# Designing a minibinder for a PqqD family protein

The target is a PqqD family protein from Enterobacterales.

Target sequence: MNEKFFFISEDVKWKEVNESIIIDPDYALNSTAAFVFKRITDGLSNLQIADALSMEFDADISVITADLEDLLQDMQEEKIIKEATQRN

Starting binder sequence: QEEEERRRRFRRRWIIRFRNGEGVVIIGEGEEDEEELLLFTLVFRALVETKDLDEAIEIALAALQ

Co-folded model of the target and the binder:
């Protein structure tokens, strides 16, 4: 998994409720996806998020990595997040 | 004594899209959390009516009591 950074799309209006996130007008993120979303708002890369997930959840890193890739792709396809352009 | 952080169950049912106030798309696999789903359903039903996210959440939380 190559290191990538993401940011929340500008038109996304959201609020945390309990351990979940509601995205106006029609998405909800369960506690797992909300955890990932919050790390994206904190500026963490996909690699850093995978590490954070392995510390928080009871699952192997290989499972977490594969599922995180799917989750990030799904969030991008739904226009919730965008991949940041790498800079030097 | 310091409380050790307990590790959470990794749940794969991640993103739920509601269409016209109904839950239609479940992205991921595995067992869904019934309390979370009820919360989401109540929020989105209220959101259709109020068109205000904060108000919708307030209504949903009140209904769960």
């Amino acid at each position: 998994m190559n290191e990538k950074f993401f940011f929340i799309s500008e038109d996304v209006k959201w609020k945390e409720v309990n351990e979940s996130i509601i995205i106006d007008p029609d998405y909800a993120l369960n506690s797992t996806a909300a955890f990932v979303f919050k790390r994206i708002t904190d500026g963490l890369s996909n690699l850093q998020i995978a590490d954070a997930l392995s510390m928080e959840f009871d699952a192997d890193i290989s499972v977490i990595t594969a599922d995180l890739e799917d989750l990030l792709q799904d969030m991008q396809e739904e226009k919730i997040i965008k991949e940041a352009t790498q800079r030097n | 004594q310091e409380e050790e952080e307990r590790r959470r169950r990794f749940r794969r049912r991640w993103i739920i899209r509601f269409r016209n106030g109904e839950g239609v798309v479940i992205i991921g696999e595995g067992e869904e959390d019934e309390e979370e789903l009820l919360l989401f359903t109540l929020v989105f039903r209220a959101l259709v009516e109020t068109k205000d996210l904060d108000e919708a959440i307030e209504i949903a939380l009140a209904a769960l009591q």

None of these binders has been made or tested; all structures and binding effects are predictions.

## The binder's loop and first helix

Problem 1: Would you estimate that W14H+G23V+F40Q+V43I strengthens, weakens or preserves binding?

Solution: It strengthens predicted binding and is carried forward. In the loop, W14 only grazes the target, whereas H14 hydrogen-bonds to target N30 through backbone and side chain. On the first helix, Q40 trades some packing for a hydrogen bond to target S20, and the longer I43 reaches target V17 as well as I22. Position 23, on the second strand, makes no lasting contact. No single replacement can be credited.

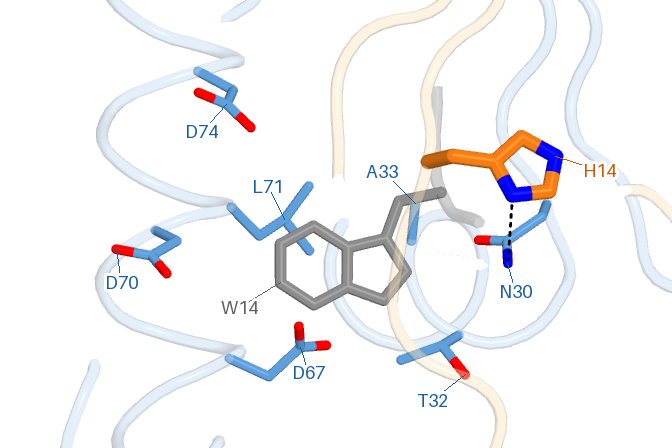
W14H near target N30, T32 and A33, with the old side chain gray, the new orange and target residues blue. These views use one predicted model apiece and draw its polar contacts as dashes; the description keeps to bonds found in a majority of the models.

Problem 2: Does H14Y+I16R+Q40F+F44R gain or lose affinity against the best design so far?

Solution: It loses much of its predicted affinity. Y14 keeps only a backbone bond to target N30, and R44 abandons the phenyl ring's packing against target I22, P25, D26 and Y27. Both losses may matter, although R16 retains its backbone bond and F40 adds packing.

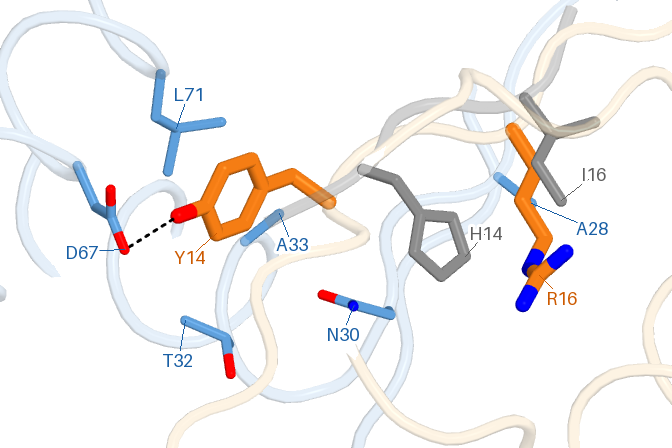
H14Y+I16R near target A28 and N30.

Problem 3: Is F10W+I27V+L39I+F44Y beneficial, detrimental or neutral?

Solution: Detrimental, as modelled. W10 and Y44 add hydrogen bonds, and position 39 stays peripheral. However, the shorter V27 on the second strand loses packing against target D74 and E78, and binder R13 loses its bonds to target D67. These losses may outweigh the gains.

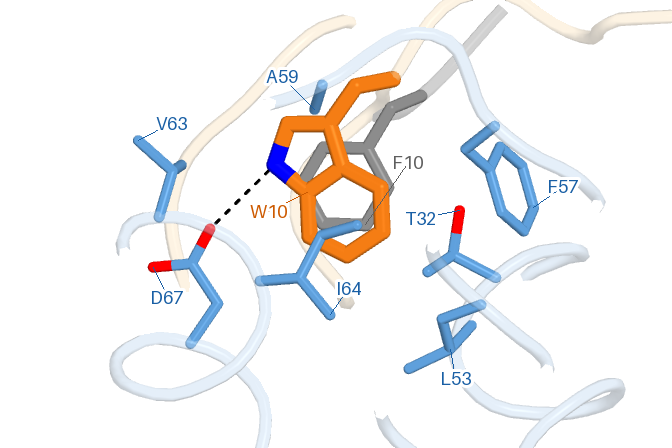
F10W among target T32, F57, I64 and D67.

## The first strand and the loop before it

Problem 4: Can R17D be regarded as beneficial for engaging the target?

Solution: No, it is predicted to be detrimental. On the first strand, R17 forms a salt bridge with target D26. Aspartate still touches target Y27 but puts a negative charge beside D26, probably causing repulsion.

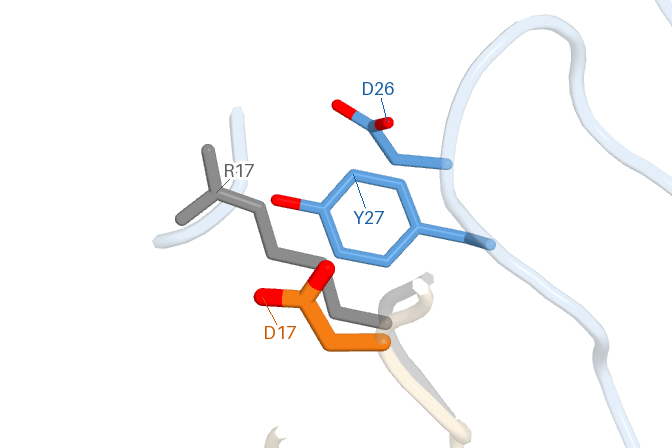
R17D beside target D26 and Y27.

Problem 5: Should I expect I16Y to leave binding intact or change it?

Solution: Expect a change for the better, so Y16 is kept. Both residues hydrogen-bond to target A28, backbone to backbone, but tyrosine also rests against it. The broad ring plausibly covers this small alanine better.

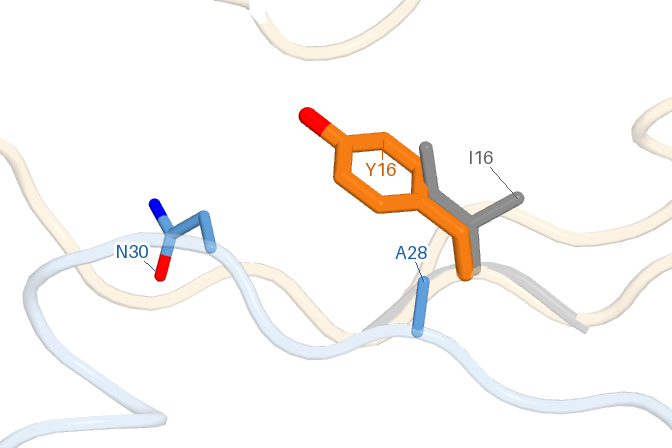
I16Y beside target A28 and N30.

Problem 6: Is R8H+F10T+R17V+E36Q a stronger or weaker binder than the best design so far?

Solution: A far weaker one in the prediction, and the binder shifts position. H8 loses the arginine's salt bridges to target E19 and E56, and T10 leaves the pocket around target F57 and I64. V17 loses the bridge to target D26, and helix residue Q36 the bond to target S31. The shift obscures each replacement's share.

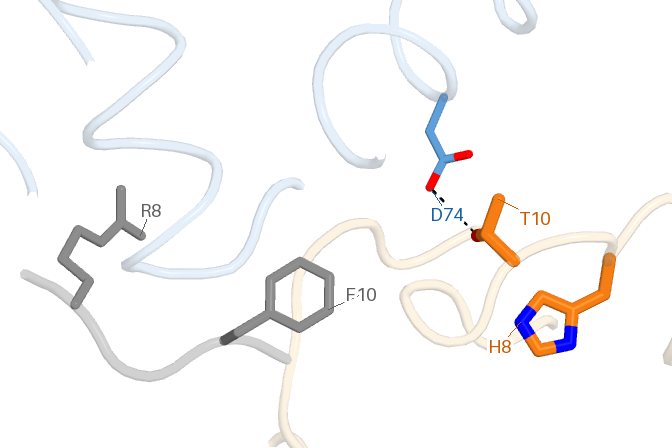
F10T+R8H with target D74, the old binder overlaid on the new pose.

Problem 7: What is your estimate for R17K: stronger, weaker or preserved binding?

Solution: Roughly preserved, by this prediction, so R17 stays. Lysine keeps the positive charge and the contact with target Y27, but lacks the bridge to target D26. The bridge thus seems dispensable, which supports repulsion as the trouble with aspartate.

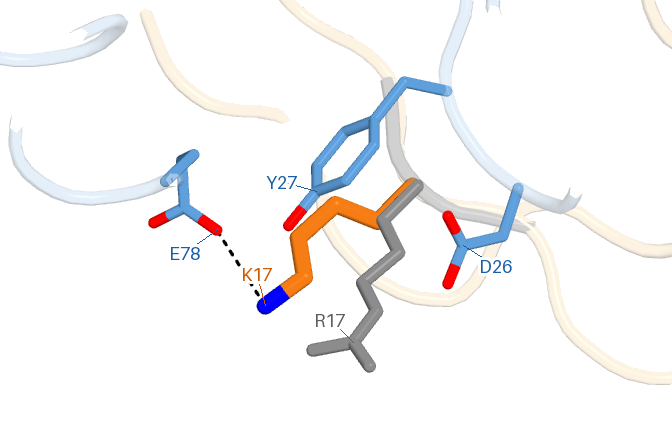
R17K near target D26, Y27 and E78.

Problem 8: Tell me whether R13M gains or loses affinity.

Solution: It gains predicted affinity and joins the best design so far. Loop residue R13 forms salt bridges with target D67 and D74. Methionine gives these up, keeps the backbone bond to D67, and reaches target V36, L53 and L68. Filling this hydrophobic pocket appears to be worth more than pairing charges.

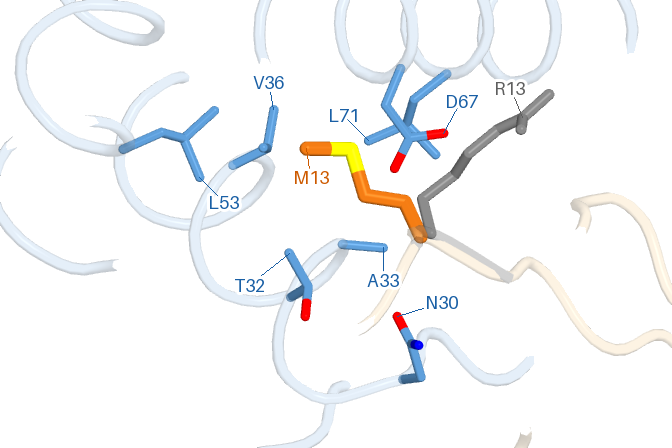
R13M among target A33, V36, L53, D67 and L71.

## The helix face and the loop pockets

Problem 9: Choose a label for Q40K: beneficial, detrimental or neutral.

Solution: Detrimental, by prediction. In the best design so far, Q40 lies against target I22 and A28 and hydrogen-bonds to the backbone of target L29. Lysine bonds to target S20 instead and leaves I22. A neutral amide may suit this partly nonpolar site better.

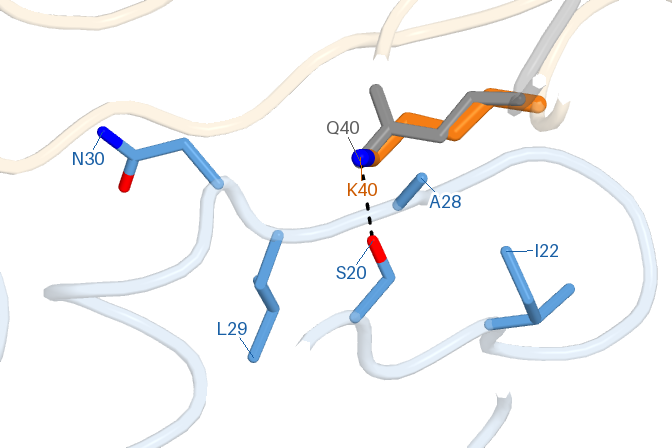
Q40K near target S20, I22, A28 and L29.

Problem 10: Does M13I count as beneficial?

Solution: No, its computed effect is negligible, and M13 stays. Branched isoleucine keeps touching target A33 and L71 but misses V36, L53 and L68. Binder R17 gains a salt bridge to target E78, which might compensate, but the contacts do not clearly explain the tie.

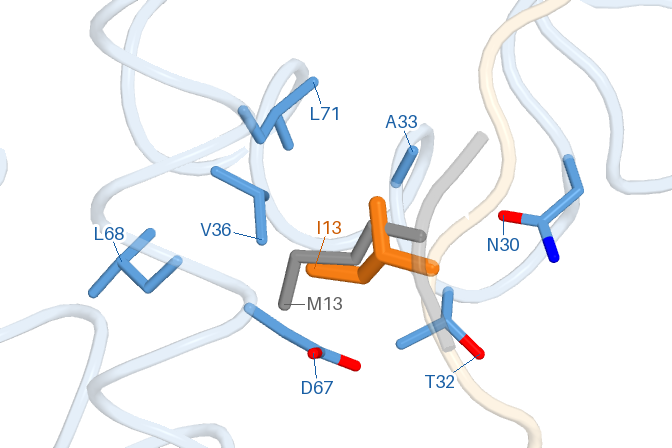
M13I among target A33, V36, L68 and L71.

Problem 11: Will H14W+Y16I+Q40F+I43V change binding or leave it intact?

Solution: Predicted binding changes greatly, for the worse. These reversions remove the side-chain bond from position 14 to target N30, the tyrosine's packing on target A28, the glutamine's bond to target L29 and the reach from position 43 to target V17. The losses probably accumulate.

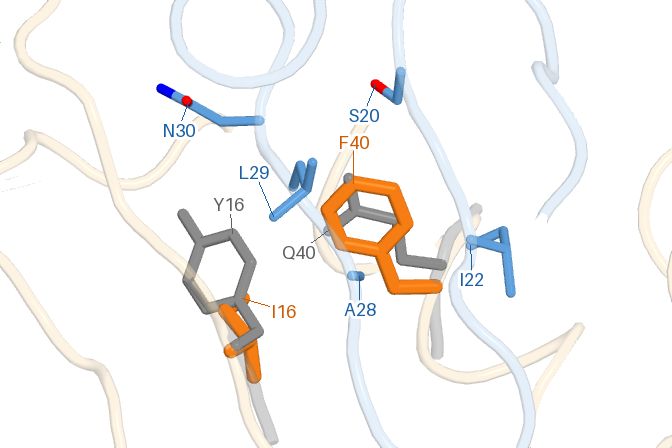
Q40F+Y16I near target I22, A28 and L29.

Problem 12: Which better describes M13H+H14W+F44G+L61F, a stronger binder or a weaker one?

Solution: A much weaker one, as computed. Polar H13 bonds to target D67 and D74 but withdraws from the hydrophobic pocket. W14 loses a bond to target N30, and G44 has no side chain to pack. On the second helix, F61 adds contact with target V17, apparently too little to compensate.

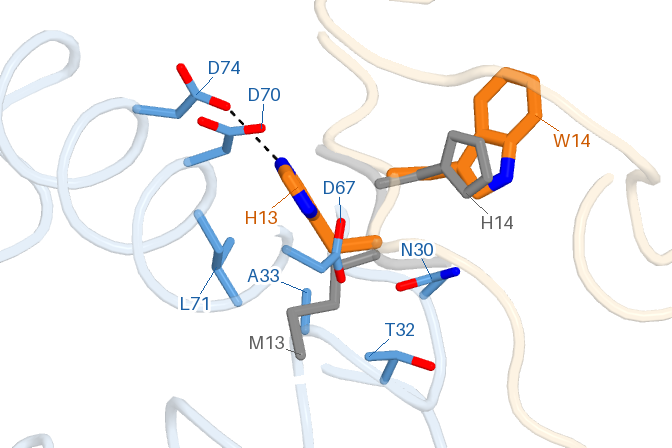
M13H+H14W near target N30, D67 and D74.

Problem 13: Do you estimate that I43Y strengthens, weakens or preserves binding?

Solution: It sharply weakens predicted binding. Tyrosine keeps contact with target I22 but loses V17, while binder neighbours Q40 and F44 lose target I22 and P25, respectively. The ring may be too bulky for the helix to sit snugly.

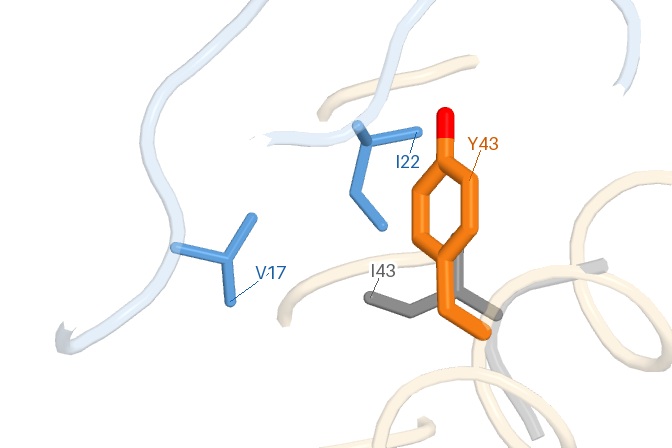
I43Y beside target V17 and I22.

Problem 14: Does H14F gain or lose affinity?

Solution: It loses predicted affinity. Phenylalanine preserves the backbone bonds and packing with target N30, but has no ring nitrogen for a side-chain hydrogen bond. This isolated replacement suggests that histidine's polarity matters.

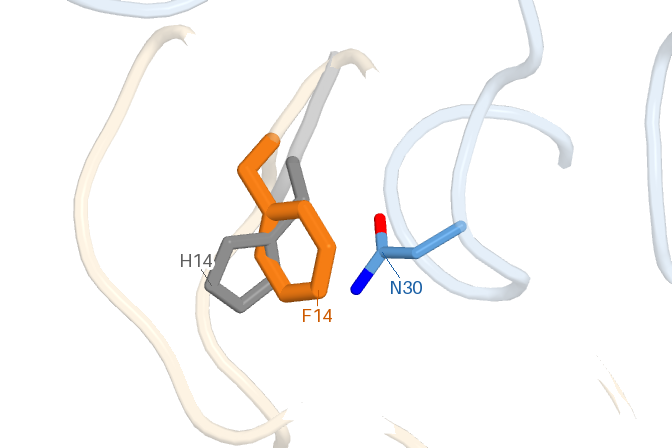
H14F beside target N30.

Problem 15: Which label fits F10M: beneficial, detrimental or neutral?

Solution: Detrimental, in the model. Methionine still touches target T32, F57, A59 and I64 but loses V63 and D67, and binder M13 loses its backbone bond to D67. A rigid ring probably fills this pocket and steadies the loop better.

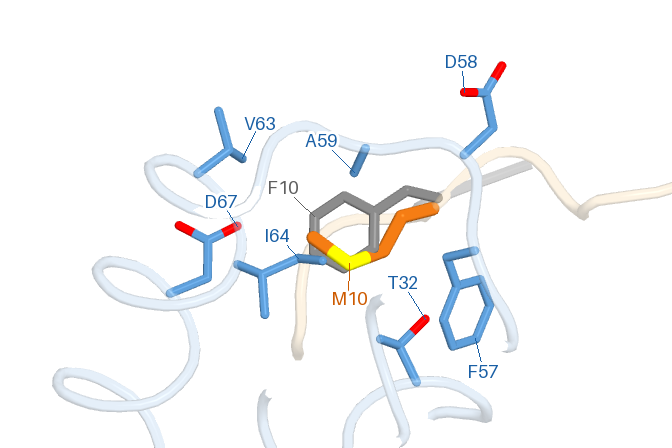
F10M among target F57, V63, I64 and D67.

Problem 16: Can M13R+Y16R+Q40F+F44R be considered beneficial?

Solution: No, it is predicted to be strongly detrimental. R16 and F40 still touch target A28, but R13 leaves the methionine's pocket and R44 loses the patch around target P25. Charged side chains seem poor substitutes at these two packing sites.

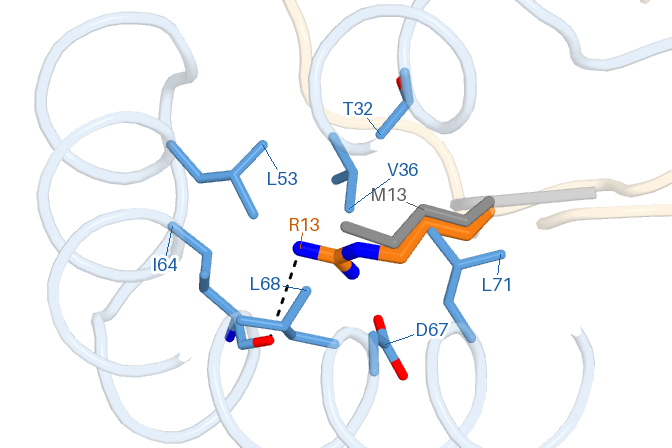
M13R with target V36, L53, L68 and L71.

Problem 17: Should I expect M13R+Y16T+I27P+F44Y to alter binding?

Solution: Yes, expect it to worsen greatly. R13 exchanges deep packing for salt bridges, T16 stops packing against target A28, and Y44 only skims the target. P27 loses target D74 and E78 and, lacking a backbone NH, may also disrupt its strand.

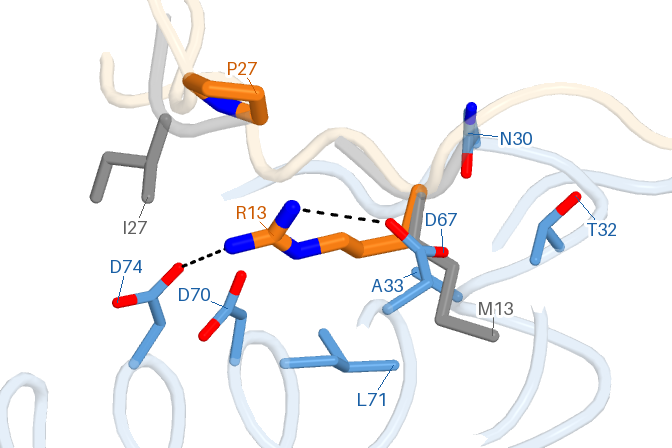
M13R+I27P with target D67, L71 and D74.

Problem 18: Is F10Y+H14W+Y16I+L47F stronger or weaker than the best design so far?

Solution: Far weaker, by prediction. Y10 hydrogen-bonds to target D67 but loses hydrophobic contact with target V63 and I64. W14 gives up the side-chain bond to target N30, and I16 the packing on target A28. On the first helix, F47 settles against target P25, seemingly a small return.

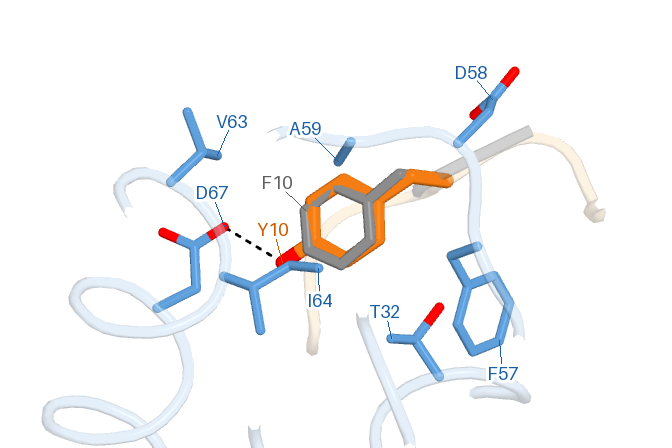
F10Y among target F57, V63, I64 and D67.

## The whole interface

The best design overall comes from trial 8 and carries R13M+W14H+I16Y+G23V+F40Q+V43I. Its predicted binding is far better than that of the starting design.

Final sequence: QEEEERRRRFRRMHIYRFRNGEVVVIIGEGEEDEEELLLQTLIFRALVETKDLDEAIEIALAALQ

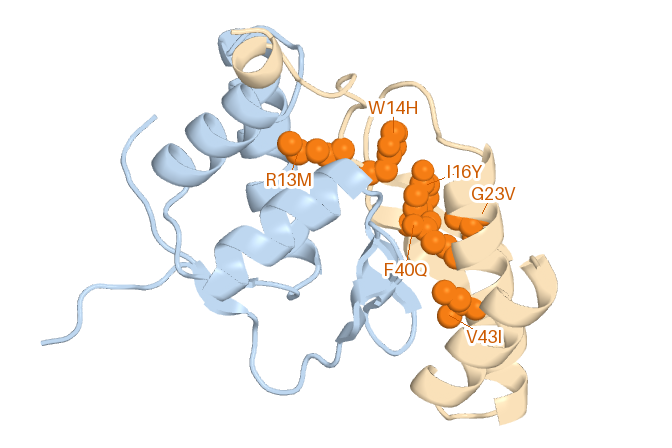
The final complex, with the target pale blue, the binder pale orange and side chains that differ from the start as orange spheres.

In the binder's loop, the predictions favor phenylalanine at 10, methionine or isoleucine at 13, and histidine at 14 to hydrogen-bond with target N30. Binder R8 supplies salt bridges, though it is never varied alone.

The first strand pairs with the target's backbone at D26 and A28. Here the predictions favor tyrosine at 16 and arginine or lysine at 17. On the first helix they favor glutamine over lysine at 40 and isoleucine over tyrosine at 43. Keeping F44 also looks preferable, though that evidence comes only from combined replacements.

They disfavor a negative charge facing target D26, a bulky ring at binder position 43, and combinations that give up hydrophobic packing, even when new hydrogen bonds or salt bridges form.